Side-chain requirements for a nanobody against a bacterial pterin dehydratase

A surface that mixes exposed hydrocarbon with charged side chains and open backbone poses a problem for any binder, which must cover the nonpolar atoms without leaving their polar neighbours buried and unpaired. The site considered here, on a putative pterin-4-alpha-carbinolamine dehydratase from Alphaproteobacteria, is such a surface. All structures and binding effects below are model predictions, and experiments might show otherwise.

Target sequence: MADLLPESERDAALAPLLESGWTVADGRDALTRSYQFRNFIDAFGFMTRAAIWAEKWKHHPEWSNVYNRVDVTLTTHDAGGLTELDVKLAKKMNQLADD

Starting nanobody (VHH): EVQLVESGGGLVQPGGSLTLSCAASGFNFSTSFMAWYRQAPGKKRELVAGIDGKGFTFYMDSVKGRFTISRDNAKNSVYLQMNSLRAEDTAVYYCATNILSTSSPRYLRRVLLWGQGTLVTVSS

Folding the sequences together gives this model.
Amino acid sequence: MADLLPESERDAALAPLLESGWTVADGRDALTRSYQFRNFIDAFGFMTRAAIWAEKWKHHPEWSNVYNRVDVTLTTHDAGGLTELDVKLAKKMNQLADD
Amino acid sequence: EVQLVESGGGLVQPGGSLTLSCAASGFNFSTSFMAWYRQAPGKKRELVAGIDGKGFTFYMDSVKGRFTISRDNAKNSVYLQMNSLRAEDTAVYYCATNILSTSSPRYLRRVLLWGQGTLVTVSS
Repeated sequence: MADLLPESERDAALAPLLESGWTVADGRDALTRSYQFRNFIDAFGFMTRAAIWAEKWKHHPEWSNVYNRVDVTLTTHDAGGLTELDVKLAKKMNQLADD
Repeated sequence: EVQLVESGGGLVQPGGSLTLSCAASGFNFSTSFMAWYRQAPGKKRELVAGIDGKGFTFYMDSVKGRFTISRDNAKNSVYLQMNSLRAEDTAVYYCATNILSTSSPRYLRRVLLWGQGTLVTVSS
């Protein structure tokens, strides 16, 4: 079970994600981002690759896809907020979109 | 079209205070990520502090407790209040936002755009 990000480490962990387009969700301790791809195939390919890592890490996003857009929310429900797992998966998703 | 204009830099003594301002135009400011970066002579440009469209703020360890970022959506402006200034805070300070880029072949990536900078010198 992952613990909430310590307050002393939170800003440093979130900063690069916020720079890249993630935001802290309104009313939840959660990270959200919208990825807009050129077409459905790229969007679905991104989701397929991300799902492999999500299952490897046993940490799954709340997400949806409409055509070329993928909307993602990351939080750790049993911790009640953001943990290292959320940050780790968000970083991986950025890497996979950039590939 | 996107324009970021920094102001408020100057010479200040150690322990002093200074407020930097950034006037923004050409994009939807109220929902934007805004940040301050700085570049000291001979160093890479580094993030200092940021604020998102919902008012969430974050600070790098080197400035936490001394600097405060804020935004005024009515004035399309972001500010950096710098207190307890030290010699190592000497740098050109840049206001920045992220914008969509079409350079990626597969998705619309967000990349940083910043202004011309304002010089802060902390010296006795």

Residues are numbered sequentially along each chain, without an antibody numbering scheme. In the starting design, binder residues Phe33, Phe56 and Phe58 lie against a target helix that carries Asp11, Leu14, Ala15, Leu18 and Glu19. The binder's Tyr37 and Asn98 hydrogen-bond to Glu19, while its Tyr59 backbone and Lys64 side chain engage Asp11. CDR3 also reaches a second patch, around target Gln36, Arg38 and Asp98. Each step makes one mutation in the parent, the best design so far, and is compared with it.

The first step, K54V in CDR2, is predicted to diminish binding greatly, and the parent is kept. Lys54 rests against Asp26 in a target loop, whereas the valine variant cannot be placed reliably on the target. A short, branched hydrocarbon may suit this polar loop poorly, but there are no new contacts to confirm that inference.

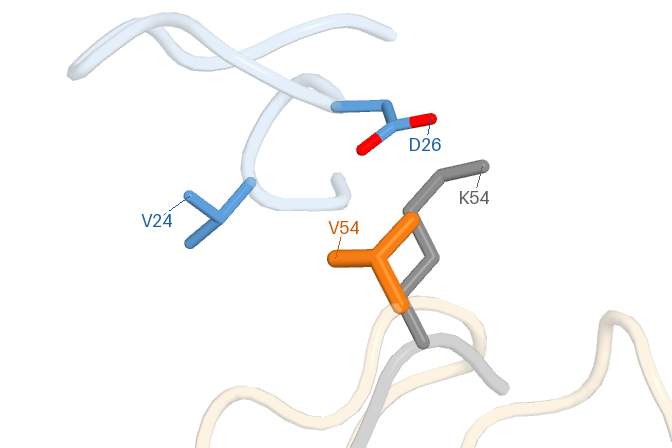
K54V beside target Val24 and Asp26, with the old side chain in gray, the new one in orange and target residues in blue. In every panel, a dashed line is a polar contact in that particular model; the text goes by what most predictions agree on, which may be fewer bonds.

N98T, in CDR3, gives a poorer predicted binder and is set aside. Asn98 hydrogen-bonds to the backbone of target Glu19, and with threonine the modelled complex is too uncertain to interpret. Threonine holds its polar group closer to the main chain, so it may fall short of that partner.

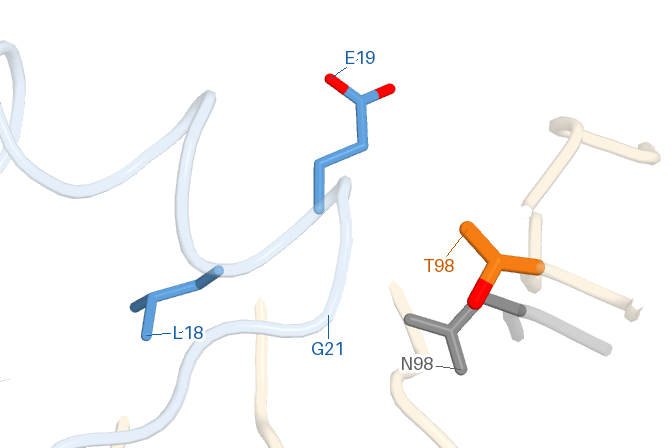
N98T near target Leu18, Glu19 and Gly21.

F58V, in CDR2, is predicted to boost binding greatly, and this variant becomes the parent. Valine touches the same target residues as phenylalanine, namely Asp11, Ala15 and Leu18, while binder Asn98 gains a hydrogen bond to the Leu18 backbone. A plausible reading is that the smaller side chain preserves the nonpolar contact and lets the helix settle more comfortably against the nanobody.

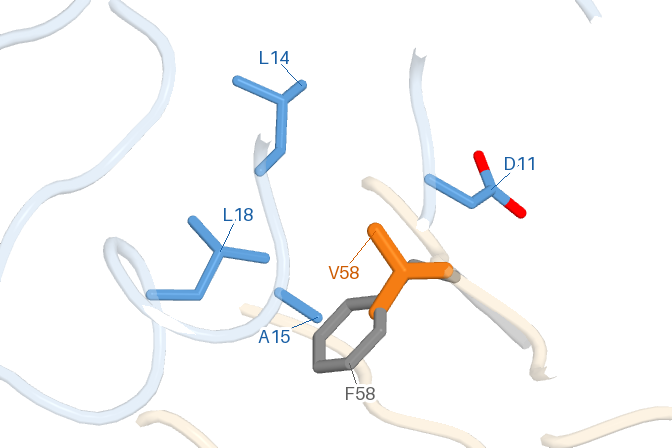
F58V with target Asp11, Leu14, Ala15 and Leu18.

With F56Y, also in CDR2, the design is predicted to bind better, and the mutation is carried forward. In the parent, Phe56 contacts only target Val24. Tyrosine keeps that contact, reaches Leu14 and hydrogen-bonds to Arg10, as suits a ring with a polar tip at the edge of a nonpolar patch. Elsewhere, binder Asp52 comes to rest on target Thr23. The gain comes even though binder Lys54 draws away from Asp26 and the backbones of binder Thr102 and Ser104 lose their bonds to target Arg38.

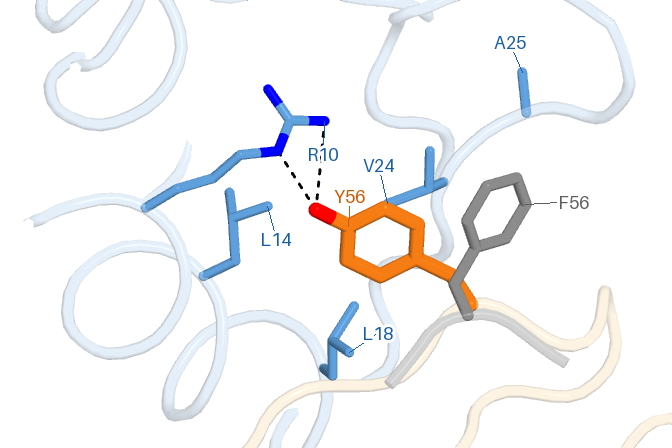
F56Y among target Arg10, Leu14, Leu18 and Val24.

V58T yields a far poorer predicted binder, so valine stays. Threonine still meets target Asp11 and Ala15 but loses the contact with Leu18. The two side chains are nearly the same shape, differing by a hydroxyl in place of a methyl, which suggests that small size is not enough and that this position must also be nonpolar.

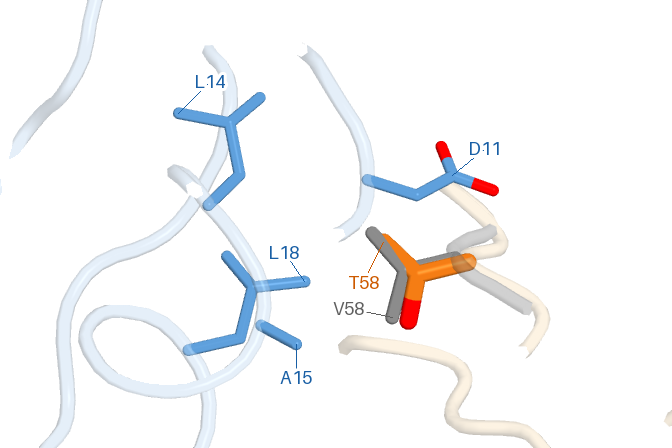
V58T beside target Asp11, Ala15 and Leu18.

In CDR1, F33L is predicted to diminish binding sharply and is not retained. Leucine lies against target Leu18 and Glu19 just as phenylalanine does, and the backbone of binder Pro105 even gains a bond to target Arg38. The contacts therefore do not explain the loss, although a broad, flat ring may cover this part of the helix more fully than a branched chain.

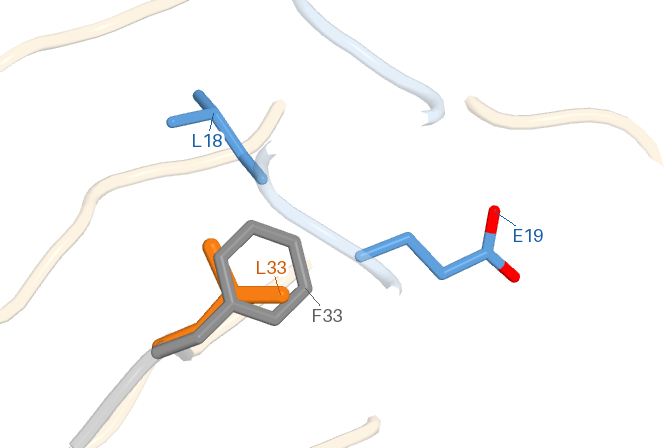
F33L with target Leu18 and Glu19.

R110H, in CDR3, leaves predicted binding about the same, and the parent stands. Arg110 leans on target Ser20. Histidine touches both Ser20 and Gly21 and hydrogen-bonds to the Ser20 backbone and to target Arg33, while binder Pro105 again bonds to Arg38. The added bonds bring no clear benefit, perhaps because they mostly replace bonds to water.

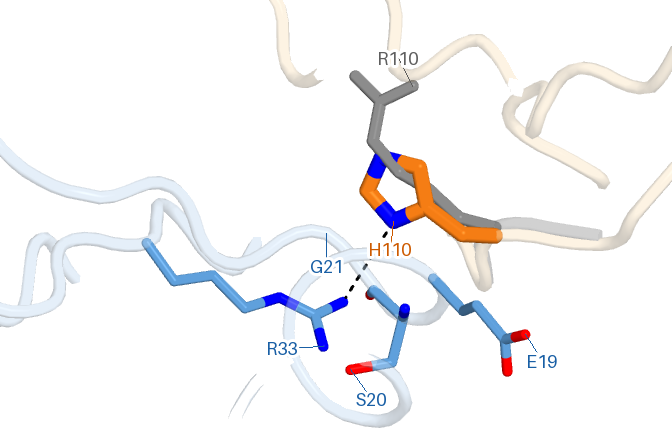
R110H near target Ser20, Gly21 and Arg33.

K54N produces a better predicted binder, which becomes the new parent. Lys54 by now only grazes target Thr23, Val24 and Asp26, whereas asparagine sits against Thr23 and Asp26 and hydrogen-bonds to the Val24 backbone. The backbones of binder Ser104 and Pro105 also gain bonds to target Arg38. Taken with the valine result, this suggests that the target loop favors a compact polar group able to pair with its main chain, and that a positive charge is unnecessary.

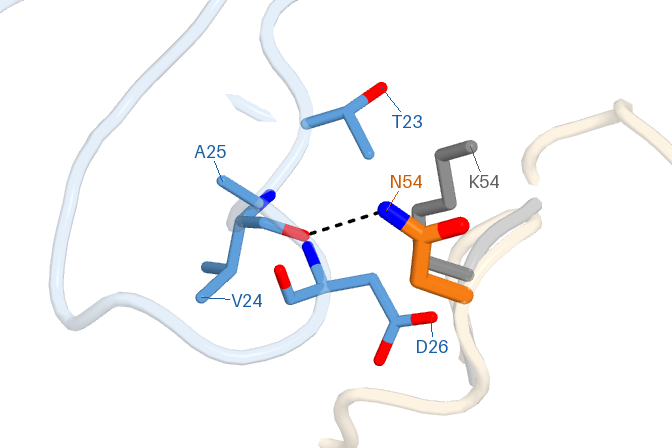
K54N alongside target Thr23, Val24, Ala25 and Asp26.

The N98S variant is predicted to bind worse and is dropped. Asn98 bonds to the backbones of both target Leu18 and Glu19, but serine scarcely reaches Glu19. Binder Asn54 also loses its packing against Thr23 and Asp26, although Arg110 gains contact with Ser20. As with threonine, the likely shortcoming is that a short hydroxyl side chain cannot reproduce the reach and geometry of the amide.

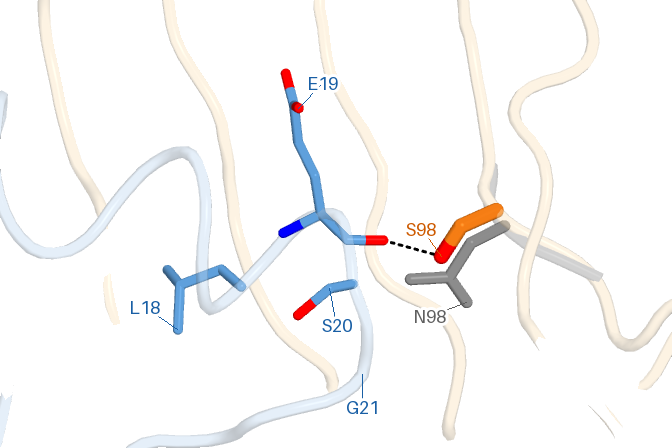
N98S with target Leu18, Glu19, Ser20 and Gly21.

Y56H has little effect on predicted binding, so tyrosine remains. Histidine keeps the contacts with target Leu14 and Val24 but lacks the hydrogen bond to Arg10. That bond thus appears dispensable, and the earlier advantage of tyrosine over phenylalanine may owe more to a polar ring lying across both nonpolar residues.

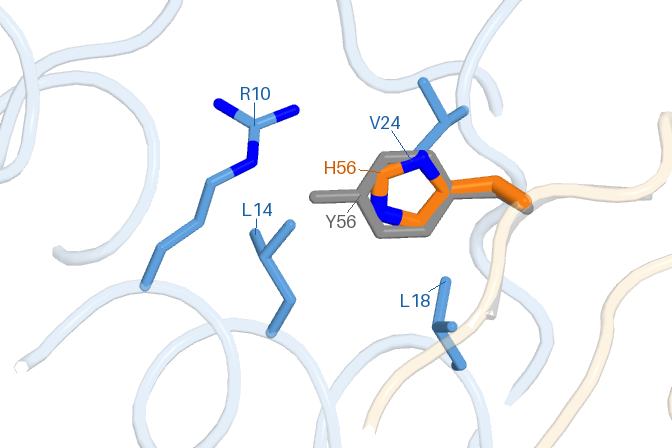
Y56H among target Arg10, Leu14, Leu18 and Val24.

The V58I variant is predicted to bind about as well as the parent and does not replace it. Isoleucine meets target Asp11, Ala15 and Leu18 as valine does. The position seems to have room for an extra carbon in a branched, nonpolar side chain, without rewarding it.

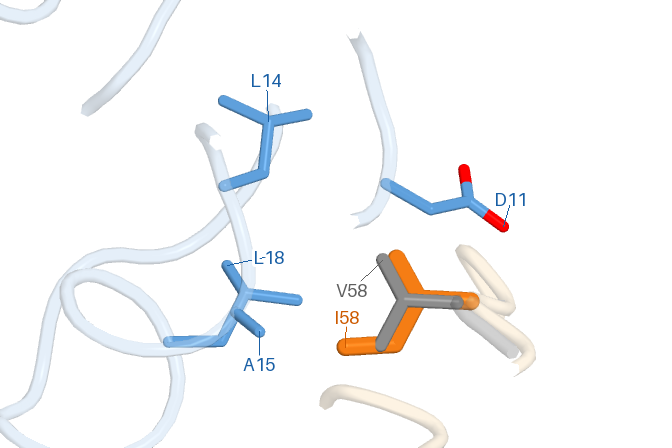
V58I beside target Asp11, Leu14, Ala15 and Leu18.

V58Y is predicted to diminish binding, and valine is again kept. Tyrosine touches the same target residues, and binder Tyr56 gains packing against Arg10 and Leu18, but Asn98 loses its bond to the Leu18 backbone. That bond is also absent with phenylalanine at position 58, which supports the inference that a bulky ring here disturbs the seating of the helix.

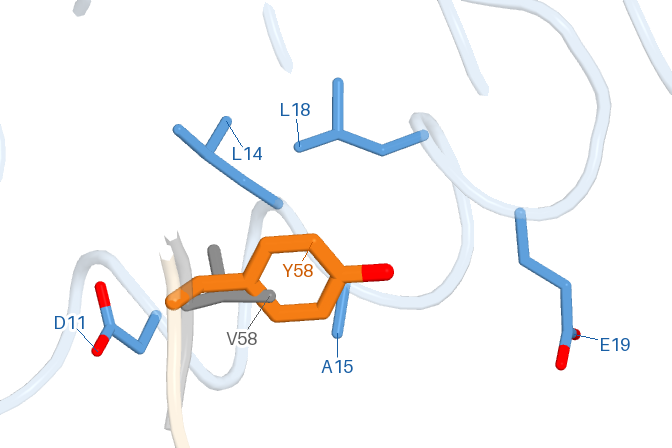
V58Y near target Asp11, Ala15, Leu18 and Glu19.

With F33I, the design is predicted to bind far worse, and the parent is unchanged. Phe33 covers target Leu18 and Glu19, while the isoleucine variant yields no trustworthy arrangement of the complex. Since leucine and isoleucine both fare badly, hydrophobicity alone seems insufficient, and the size or flatness of the ring probably matters.

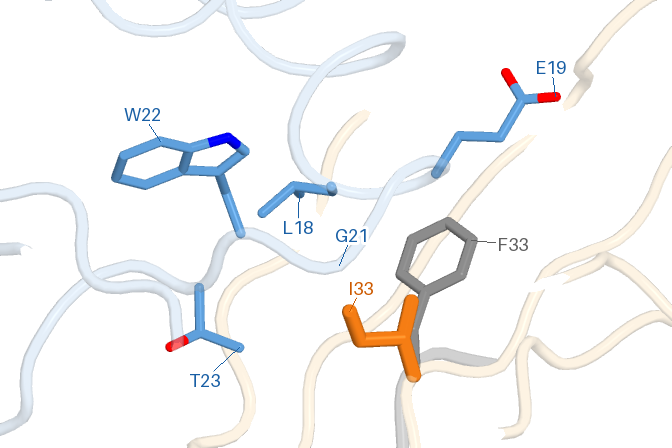
F33I with target Leu18, Glu19, Gly21, Trp22 and Thr23.

D52Y, in CDR2, makes a much poorer predicted binder and is discarded. Asp52 rests on target Thr23 and hydrogen-bonds to the Val24 backbone, whereas tyrosine contacts Leu18 and bonds to its backbone instead. Nearby binder residues shift as well: Asn54 leaves Thr23 and bonds to Asp26, Val58 loses Ala15, and Tyr37 gains packing against Glu19. The large ring appears to give up a close fit to the target loop for contacts that do not compensate.

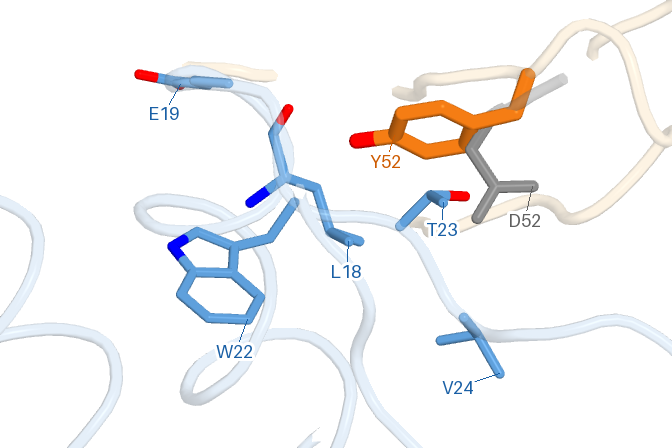
D52Y among target Leu18, Glu19, Thr23 and Val24.

Predicted binding is essentially unchanged by R109N, in CDR3, and the parent keeps its arginine. Arg109 forms a salt bridge with target Asp98, while asparagine finds no lasting partner. The ion pair seems to contribute little, as is common when water competes for both charges.

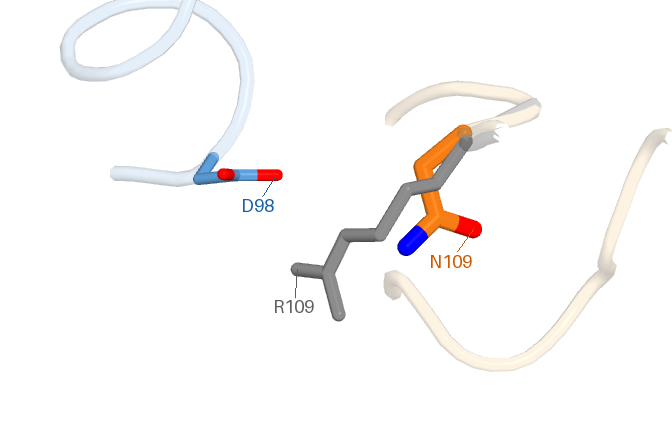
R109N near target Asp98.

T102A, also in CDR3, gives a comparable predicted binder and is not carried forward. Thr102 bonds to target Arg38 through its backbone, and alanine makes no persistent contact. Other CDR3 backbone groups also hold Arg38, which may make this bond redundant.

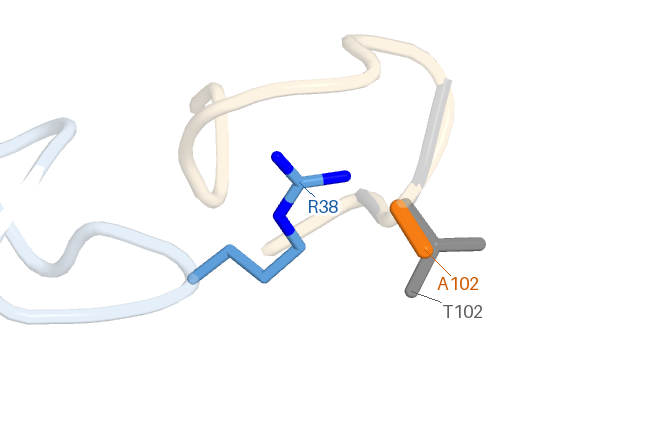
T102A beside target Arg38.

The best design overall carries F58V, F56Y and K54N. It is predicted to bind far better than the starting nanobody, and its interface is modelled with confidence.

Final sequence: EVQLVESGGGLVQPGGSLTLSCAASGFNFSTSFMAWYRQAPGKKRELVAGIDGNGYTVYMDSVKGRFTISRDNAKNSVYLQMNSLRAEDTAVYYCATNILSTSSPRYLRRVLLWGQGTLVTVSS

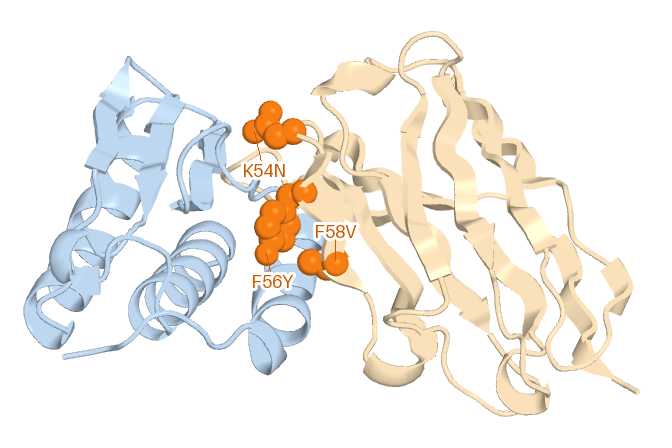
The final complex, with the target in pale blue, the binder in pale orange and the side chains introduced by K54N, F56Y and F58V as orange spheres.

The predictions favor a binder that meets the target helix with nonpolar side chains of well-matched size. Binder position 33 is best served by phenylalanine over Leu18 and Glu19, position 58 by valine or isoleucine against Ala15 and Leu18, and position 56 by tyrosine or histidine across Leu14 and Val24. Around this core they favor compact polar side chains that pair with the target backbone, with Asp52 and Asn54 bonding to Val24, and Asn98 to Leu18 and Glu19.

The modelled interface also includes binder Tyr37, Tyr59 and Lys64 along the helix, CDR3 backbone bonds to target Gln36 and Arg38, and binder Tyr107 against target Tyr35, Phe37, Ala97 and Asp98, although most of these contacts go untested. Binder positions 102, 109 and 110 each tolerate the one substitution tried. The changes to avoid, according to the predictions, are leucine or isoleucine at 33, a bulky ring at 52 or 58, a hydroxyl in place of a methyl at 58, valine at 54, and a short hydroxyl side chain at 98.